# Shaping a nanobody against thioredoxin

The target is thioredoxin: MVHKVAKKAEFDSILKSHERVAVDFTATWCGPCKMIGPKFEKLAEKYSSIKFIKVDVDENSETSEAHGISAMPTFKFFKNGLEVDKLVGANEGELDKRLLNLASL

The starting nanobody, numbered sequentially along its chain: EVQLVESGGGLVQPGGSLTLSCAASGSIVSKSDVAWYRQAPGKKRELVAGITSDDRTVYADSVKGRFTISRDNAKNSVYLQMNSLRAEDTAVYYCAVWAPFIGYKMHWGQGTLVTVSS

In silico complex, binder last:
């Protein structure tokens, strides 16, 4: 189950405490975000070495602004607290590919 | 290039009503997710209401029961009906349009000022 992170302080703590983090930046009014969300949840089961979280850009605007989110859905991939990849759009195949790569880093 | 025009802002007394409109070039509104945001002086921009391309709506808790978002595809417009206005509704209101065919990027209007004061 993908944890929704409501505060920037918690988001920053997760980046510090987990080697690999995948983030779904999403919004409630975004149709494709709602379609890809369950697929991200499923992929979290496949990649147990990656911490999966999500951020609602309206609920946690500090985090989304700090990370320059201007499109939805945006997926960001972190290794040891540093962004190593980004995917914009609701493409499950590209999402899986980026997660596989993150798991191998 | 996506062009958004907000209108309908102005000065209104507490308890009053305003209708904001968001019009976009082409048929972009009819195939897009649209949201209204607002930003008061010294405050963060916050979501007010949104409407998906299949007409599902979402509202901030602070406006539920008072504001209604709607779409008119014939006019290529989205409206925000604001009733029972309060001083805390004073803000610049922004229309944001999101569409997959323009790269999933949010496009913002220039904003329209709503002032609720006696």
């Amino acid at each position: 189950m993908v944890h929704k992170v409501a505060k920037k302080a918690e988001f920053d703590s997760i980046l510090k405490s987990h080697e690999r983090v995948a983030v779904d930046f999403t919004a409630t009014w975004c149709g494709p975000c709602k379609m890809i969300g369950p697929k991200f949840e499923k992929l979290a089961e496949k990649y147990s070495s990656i911490k999966f979280i999500k951020v609602d850009v309206d609920e946690n605007s500090e985090t989304s602004e700090a990370h320059g989110i201007s499109a939805m859905p945006t997926f960001k991939f972190f290794k040891n607290g540093l962004e190593v990849d980004k995917l914009v759009g609701a493409n499950e195949g590209e999402l899986d590919k980026r997660l596989l790569n993150l798991a191998s880093l | 290039e996506v062009q958004l025009v907000e209108s309908g802002g102005g000065l209104v007394q507490p308890g009053g009503s305003l209708t904001l409109s968001c019009a976009a070039s082409g048929s972009i509104v009819s195939k897009s997710d649209v949201a209204w945001y607002r930003q008061a002086p010294g405050k963060k921009r916050e979501l007010v209401a949104g409407i998906t391309s299949d007409d599902r709506t979402v509202y901030a808790d602070s406006v539920k029961g008072r504001f209604t978002i709607s779409r008119d595809n014939a006019k290529n417009s989205v409206y925000l009906q604001m009733n029972s206005l309060r001083a805390e509704d004073t803000a610049v209101y922004y229309c944001a349009v999101w569409a997959p065919f323009i790269g999933y990027k949010m496009h913002w209007g220039q904003g329209t000022l709503v002032t609720v004061s006696s």

All structures and binding effects described here are computed predictions, not measurements.

## The nanobody's binding loops

Problem: Is mutating glycine 50 to phenylalanine and threonine 52 to leucine bad news for predicted binding?

Solution: Yes, it's bad news, and the starting design remains the running best. Both mutations add hydrophobic bulk to CDR2, but neither design can be placed reliably on the target, so no contact explains the drop.

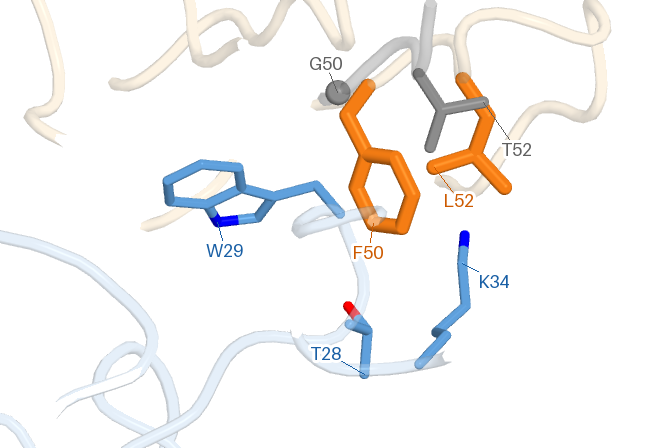
Glycine 50 to phenylalanine and threonine 52 to leucine, with old side chains gray, new ones orange, and target Thr28, Trp29 and Lys34 blue. Each close-up shows one of several predicted models, with close polar atoms joined by dashes; the text follows the consensus of the predictions, so the two can differ.

Problem: Give a verdict on lysine 105 to leucine with methionine 106 to threonine: tighter, looser, or the same predicted binding?

Solution: Looser in the prediction, so neither is kept. CDR3 loses a positive charge and trades a flexible hydrophobic side chain for a short polar one. Its contacts remain uncertain.

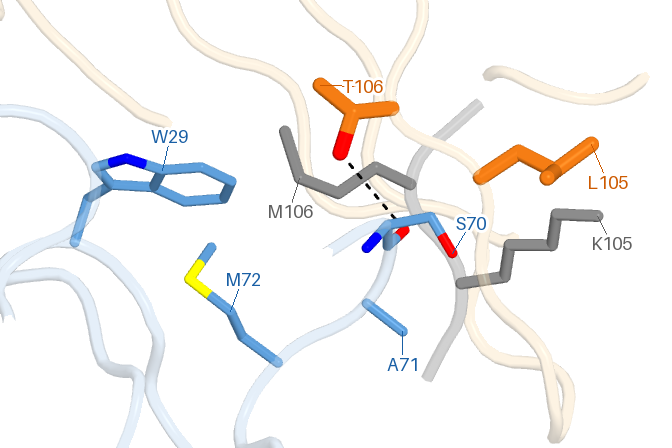
Lysine 105 to leucine and methionine 106 to threonine, beside target Trp29, Ser70, Ala71 and Met72.

Problem: In which direction do tyrosine 104 to glutamine and lysine 105 to arginine push predicted binding?

Solution: Downward, and both are dropped. CDR3 keeps its charge but gives up an aromatic ring. Without a dependable model of the complex, the cause stays open.

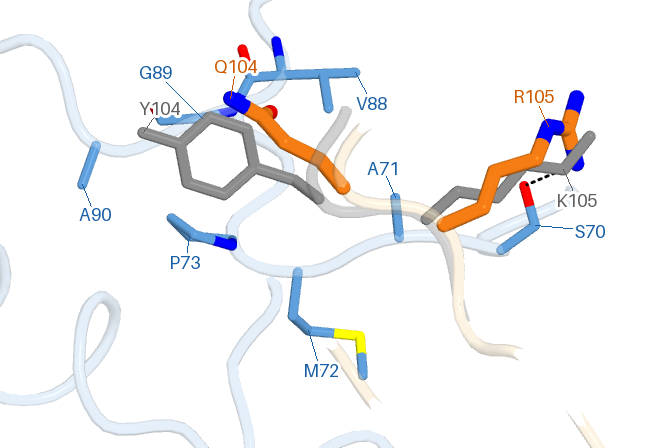
Tyrosine 104 to glutamine and lysine 105 to arginine, near target Ser70, Met72 and Val88.

Problem: Where does the variant with aspartate 33 to glutamate and tyrosine 104 to lysine land relative to the running best?

Solution: Below it in predicted binding, so the starting design stays. The CDR1 acid grows longer, and a flexible, charged chain replaces the CDR3 ring. Again there are no trustworthy contacts to compare.

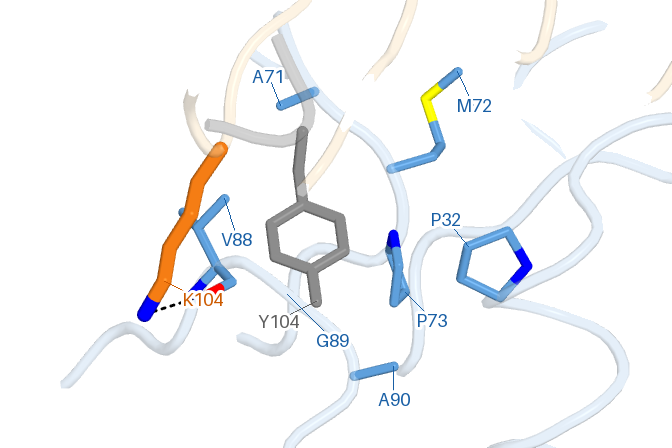
Tyrosine 104 to lysine, with target Pro32, Met72, Val88 and Gly89.

Problem: May I ask whether serine 53 to threonine with isoleucine 102 to leucine is bad news for predicted binding?

Solution: No, it's good news, and this variant becomes the running best. The nanobody now has a well-defined placement on the target, yet neither Thr53 in CDR2 nor Leu102 in CDR3 makes steady contact. The added methyl group or the shifted branching may influence loop shape, but neither mutation can be credited alone.

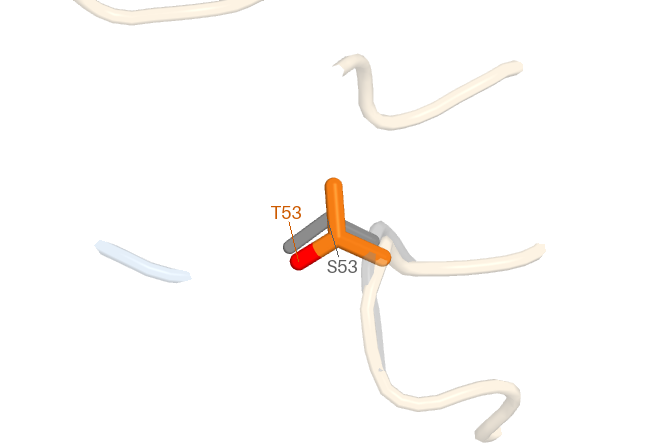
Serine 53 to threonine, with no target residue near enough to draw.

## Around the target's Trp29 and Met72

Problem: Is binding predicted to be tighter, looser, or the same with aspartate 33 to glycine and tyrosine 104 to arginine?

Solution: Much looser, by prediction, and neither is kept. In the running best, binder Asp33 rests against target Trp29 and hydrogen bonds to the backbone of target Gly31. Binder Tyr104 lies against target Met72, Val88 and Gly89, and its backbone hydrogen bonds to that of Met72. The variant has no reliable placement, perhaps because glycine removes the acid and arginine brings charge to a largely nonpolar patch.

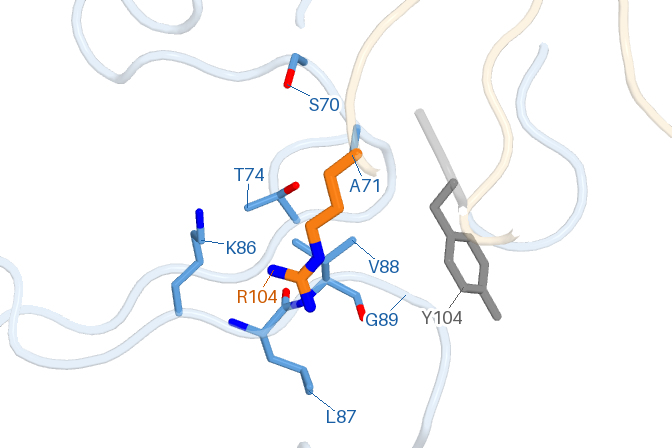
Tyrosine 104 to arginine, laid onto the earlier design's pose near target Ala71, Lys86, Val88 and Gly89.

Problem: Which way do glycine 50 to proline and tyrosine 104 to valine move predicted binding?

Solution: Sharply downward, so both are discarded. Binder Gly50 only grazes target Trp29 beforehand, and afterward the whole arrangement is uncertain. Proline may strain the backbone, while valine may be too short to span target Met72, Val88 and Gly89.

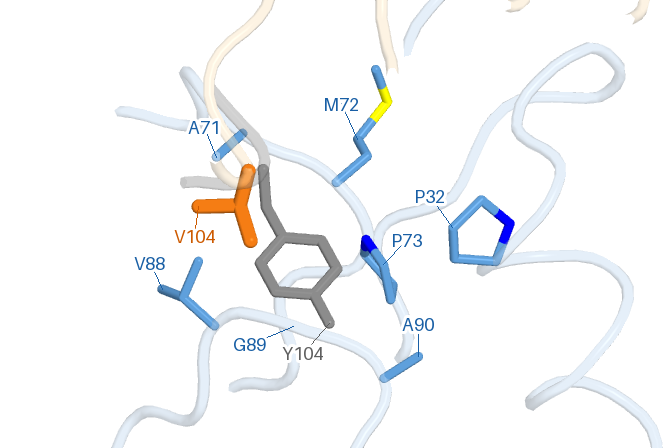
Tyrosine 104 to valine, among target Pro32, Met72, Val88 and Gly89.

Problem: Where do threonine 52 to leucine and tyrosine 104 to phenylalanine leave the nanobody relative to the running best?

Solution: About on par in predicted binding, so the running best stands. Binder Phe104 retains the tyrosine's packing and backbone hydrogen bond, suggesting that the hydroxyl is dispensable. Binder Leu52 keeps the threonine's contact with target Trp29 and also reaches target Lys34. Binder Arg56 no longer sits near that lysine's like charge, but no net benefit appears.

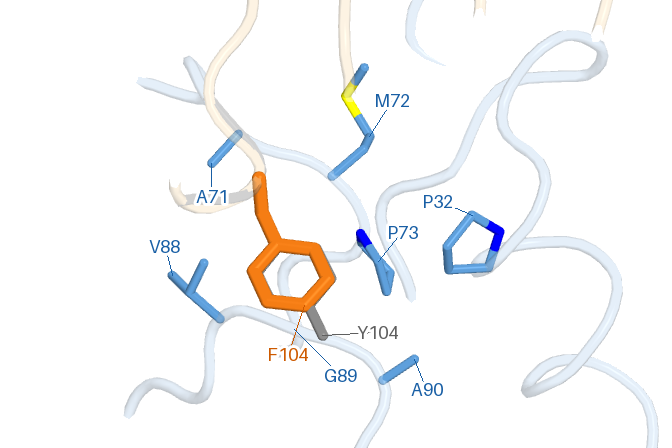
Tyrosine 104 to phenylalanine, beside target Pro32, Met72, Val88 and Gly89.

Problem: Would aspartate 33 to glycine with valine 58 to isoleucine be bad news for predicted binding?

Solution: Yes, it would, and neither is carried forward. Binder Ile58, in CDR2, meets target Thr28 and Trp29 as valine does. Binder Gly33, however, only brushes Trp29 and loses the hydrogen bond to target Gly31, while binder Pro100 loses contact with target Pro32. These losses seem to outweigh a new salt bridge between binder Lys44 and target Glu62.

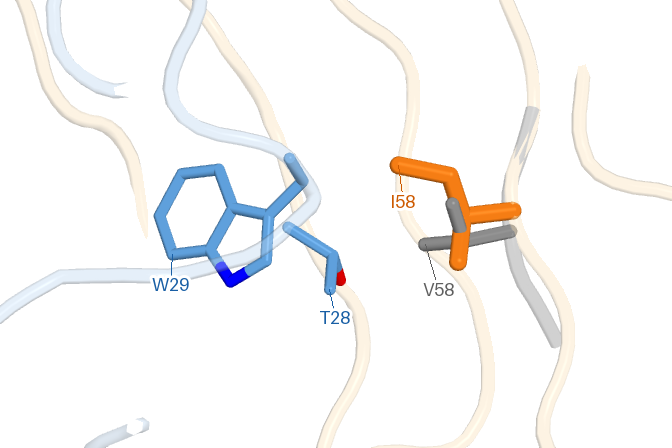
Valine 58 to isoleucine, next to target Thr28 and Trp29.

Problem: What is the verdict on arginine 56 to alanine with tyrosine 104 to threonine: tighter, looser, or unchanged predicted binding?

Solution: Far looser, as computed, so both are dropped. Binder Arg56, in CDR2, sits close to target Lys34, and removing its charge might be expected to ease repulsion. Yet the variant no longer settles into a clear position. Small, polar threonine probably cannot replace the ring that covers target Met72, Val88 and Gly89, although a cost from the alanine cannot be excluded.

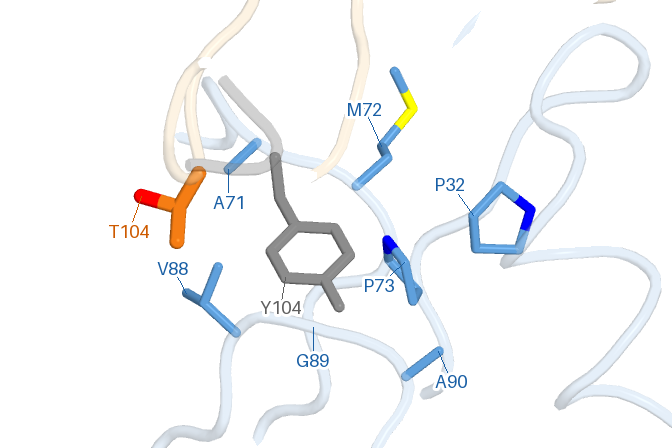
Tyrosine 104 to threonine, laid onto the earlier design's pose beside target Pro32, Met72, Val88 and Gly89.

Problem: In which direction do valine 58 to lysine and lysine 105 to leucine push predicted binding?

Solution: Steeply downward, and the running best is unchanged. There, binder Val58 nestles against target Thr28 and Trp29, and binder Lys105 skims target Ser70 and Ala71. The variant cannot be positioned with confidence. Charge may be unwelcome at 58 or useful at 105, but this pairing cannot separate the two.

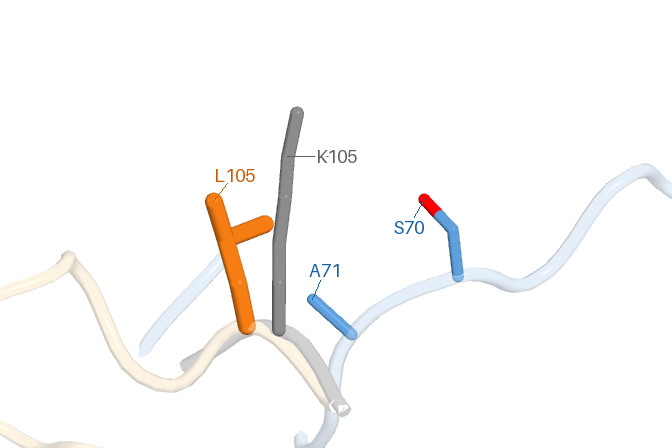
Lysine 105 to leucine, near target Ser70 and Ala71.

## CDR3 and the surface beside the target's Cys30

Problem: Where does the variant with valine 58 to glutamine and tryptophan 98 to phenylalanine land relative to the running best?

Solution: Roughly level in predicted binding, so neither is adopted. Binder Trp98 presses against target Trp29, Cys30, Pro32 and Met72 and hydrogen bonds to the Met72 backbone. Phenylalanine keeps that packing but lacks the ring nitrogen for the bond. Binder Gln58 still touches target Thr28 but leaves Trp29, while binder Tyr104 gains contact with target Pro32. The gain and losses may be small, or may cancel.

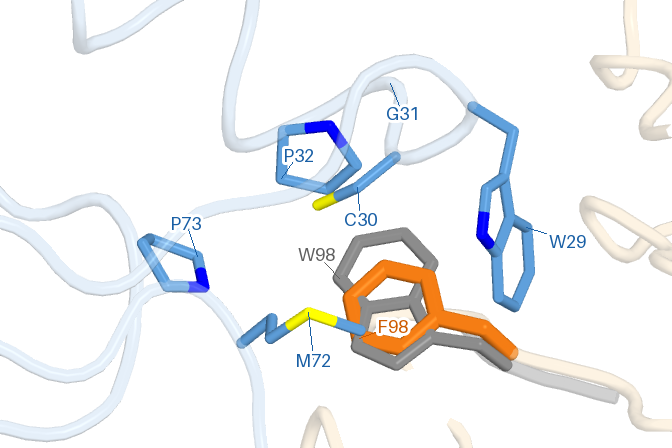
Tryptophan 98 to phenylalanine, among target Trp29, Cys30, Pro32 and Met72.

Problem: Is aspartate 33 to alanine with methionine 106 to glutamate bad news for predicted binding?

Solution: Yes, very bad news, and both are discarded. In the running best, binder Met106 lies against target Trp29 and Met72, with its backbone hydrogen bonded to that of target Ser70. Glutamate would bring a charge to these nonpolar side chains, and alanine cannot supply the bond from binder Asp33 to target Gly31. Either could explain why the variant has no dependable placement.

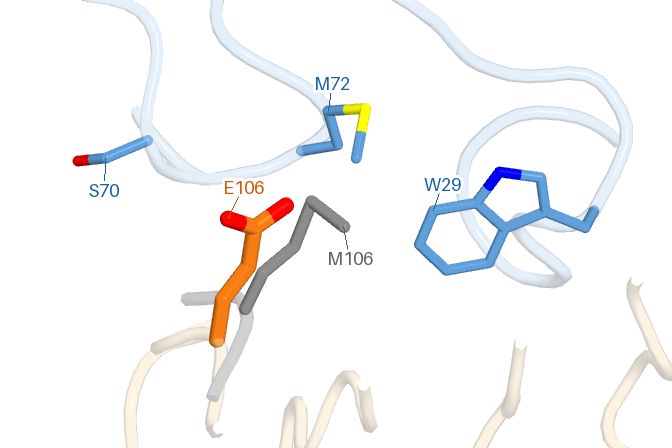
Methionine 106 to glutamate, laid onto the earlier design's pose near target Trp29, Ser70 and Met72.

Problem: Give a verdict on tryptophan 98 to leucine with lysine 105 to glycine: tighter, looser, or the same predicted binding?

Solution: Much looser in the prediction, so the running best stays. Leucine offers target Trp29, Cys30, Pro32 and Met72 a smaller side chain, while glycine removes the one beside target Ser70 and Ala71 and may make CDR3 too flexible. The variant's contacts are too uncertain to show which mutation matters.

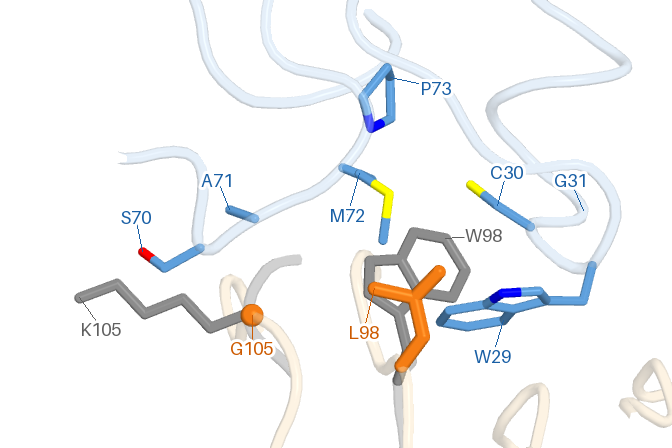
Tryptophan 98 to leucine and lysine 105 to glycine, laid onto the earlier design's pose with target Trp29, Cys30, Ser70, Ala71 and Met72.

Problem: Which way do tryptophan 98 to glutamate and methionine 106 to threonine move predicted binding?

Solution: Far downward, and neither is kept. Both original side chains cover target Trp29 and Met72, and with an acid and a short polar residue in their place, no reliable complex emerges. The likely cost is the loss of hydrophobic packing, perhaps worsened by burying a charge.

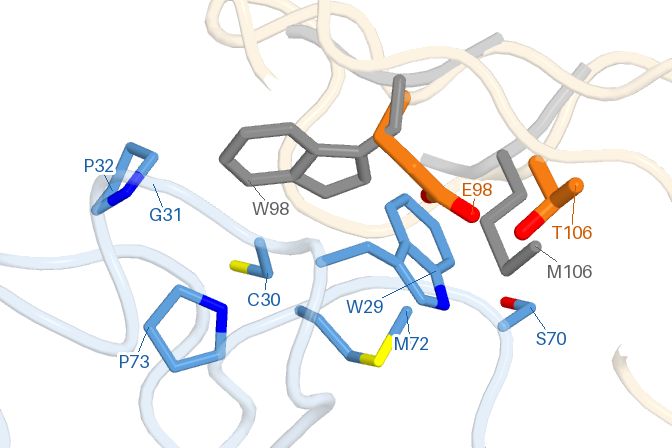
Tryptophan 98 to glutamate and methionine 106 to threonine, laid onto the earlier design's pose beside target Trp29, Cys30, Pro32, Ser70 and Met72.

Problem: Where does the variant with tryptophan 98 to leucine and lysine 105 to arginine land relative to the running best?

Solution: Far above it in predicted binding, and both mutations are kept. Binder Leu98 loses the tryptophan's hydrogen bond but still meets target Trp29, Cys30, Pro32 and Met72. Binder Tyr104 now reaches target Pro32, perhaps because its smaller neighbour makes room. Binder Arg105 only grazes target Ser70 and Ala71, as lysine does.

These contacts do not explain the size of the gain, since the Phe98 variant makes similar ones without improving. The much poorer variant with Leu98 and Gly105 differs from this one only at 105, so that position matters greatly, possibly through charge or loop shape. How leucine and arginine share the gain over the previous running best remains unresolved.

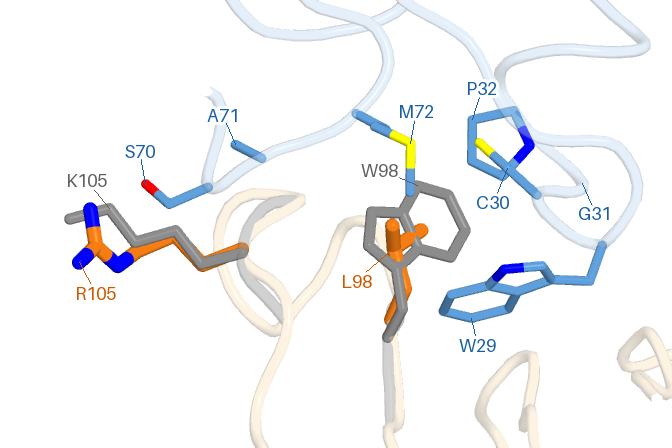
Tryptophan 98 to leucine and lysine 105 to arginine, with target Trp29, Cys30, Pro32, Ser70, Ala71 and Met72.

## The whole interface

The best design overall carries serine 53 to threonine, tryptophan 98 to leucine, isoleucine 102 to leucine and lysine 105 to arginine. It is predicted to bind far better than the start, with a confidently modelled interface.

Its sequence: EVQLVESGGGLVQPGGSLTLSCAASGSIVSKSDVAWYRQAPGKKRELVAGITTDDRTVYADSVKGRFTISRDNAKNSVYLQMNSLRAEDTAVYYCAVLAPFLGYRMHWGQGTLVTVSS

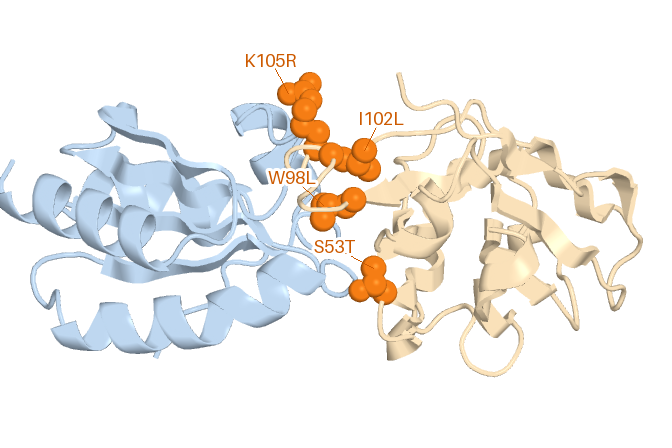
The final complex, with the target pale blue, the binder pale orange, and side chains that differ from the start as orange spheres.

The predictions favor a binder that surrounds target Trp29 and covers the nonpolar surface around target Pro32 and Met72. Binder Asp33, Ala35, Tyr37, Leu47, Val58, Leu98 and Met106 all rest on Trp29, and binder Pro100 rests on Pro32. Framework Tyr37 also hydrogen bonds to target Trp29 and Asp58, though no variant tests it.

In CDR3, they favor a hydrophobic side chain at 98, an aromatic ring at 104 and methionine at 106, with the backbones of 104 and 106 bonding to target Met72 and Ser70. Position 105 appears to suit a long, positively charged residue, especially arginine alongside Leu98 and Tyr104. In CDR1, they favor aspartate at 33 with its bond to target Gly31. Binder Thr53 and Leu102 are favored as a pair despite making no steady contact.

The predictions argue against small or charged replacements for the ring at 104, acids at 98 or 106, threonine at 106, glycine or leucine at 105, and trimming Asp33. Because every variant changes two positions, these cautions are inferences from paired mutations.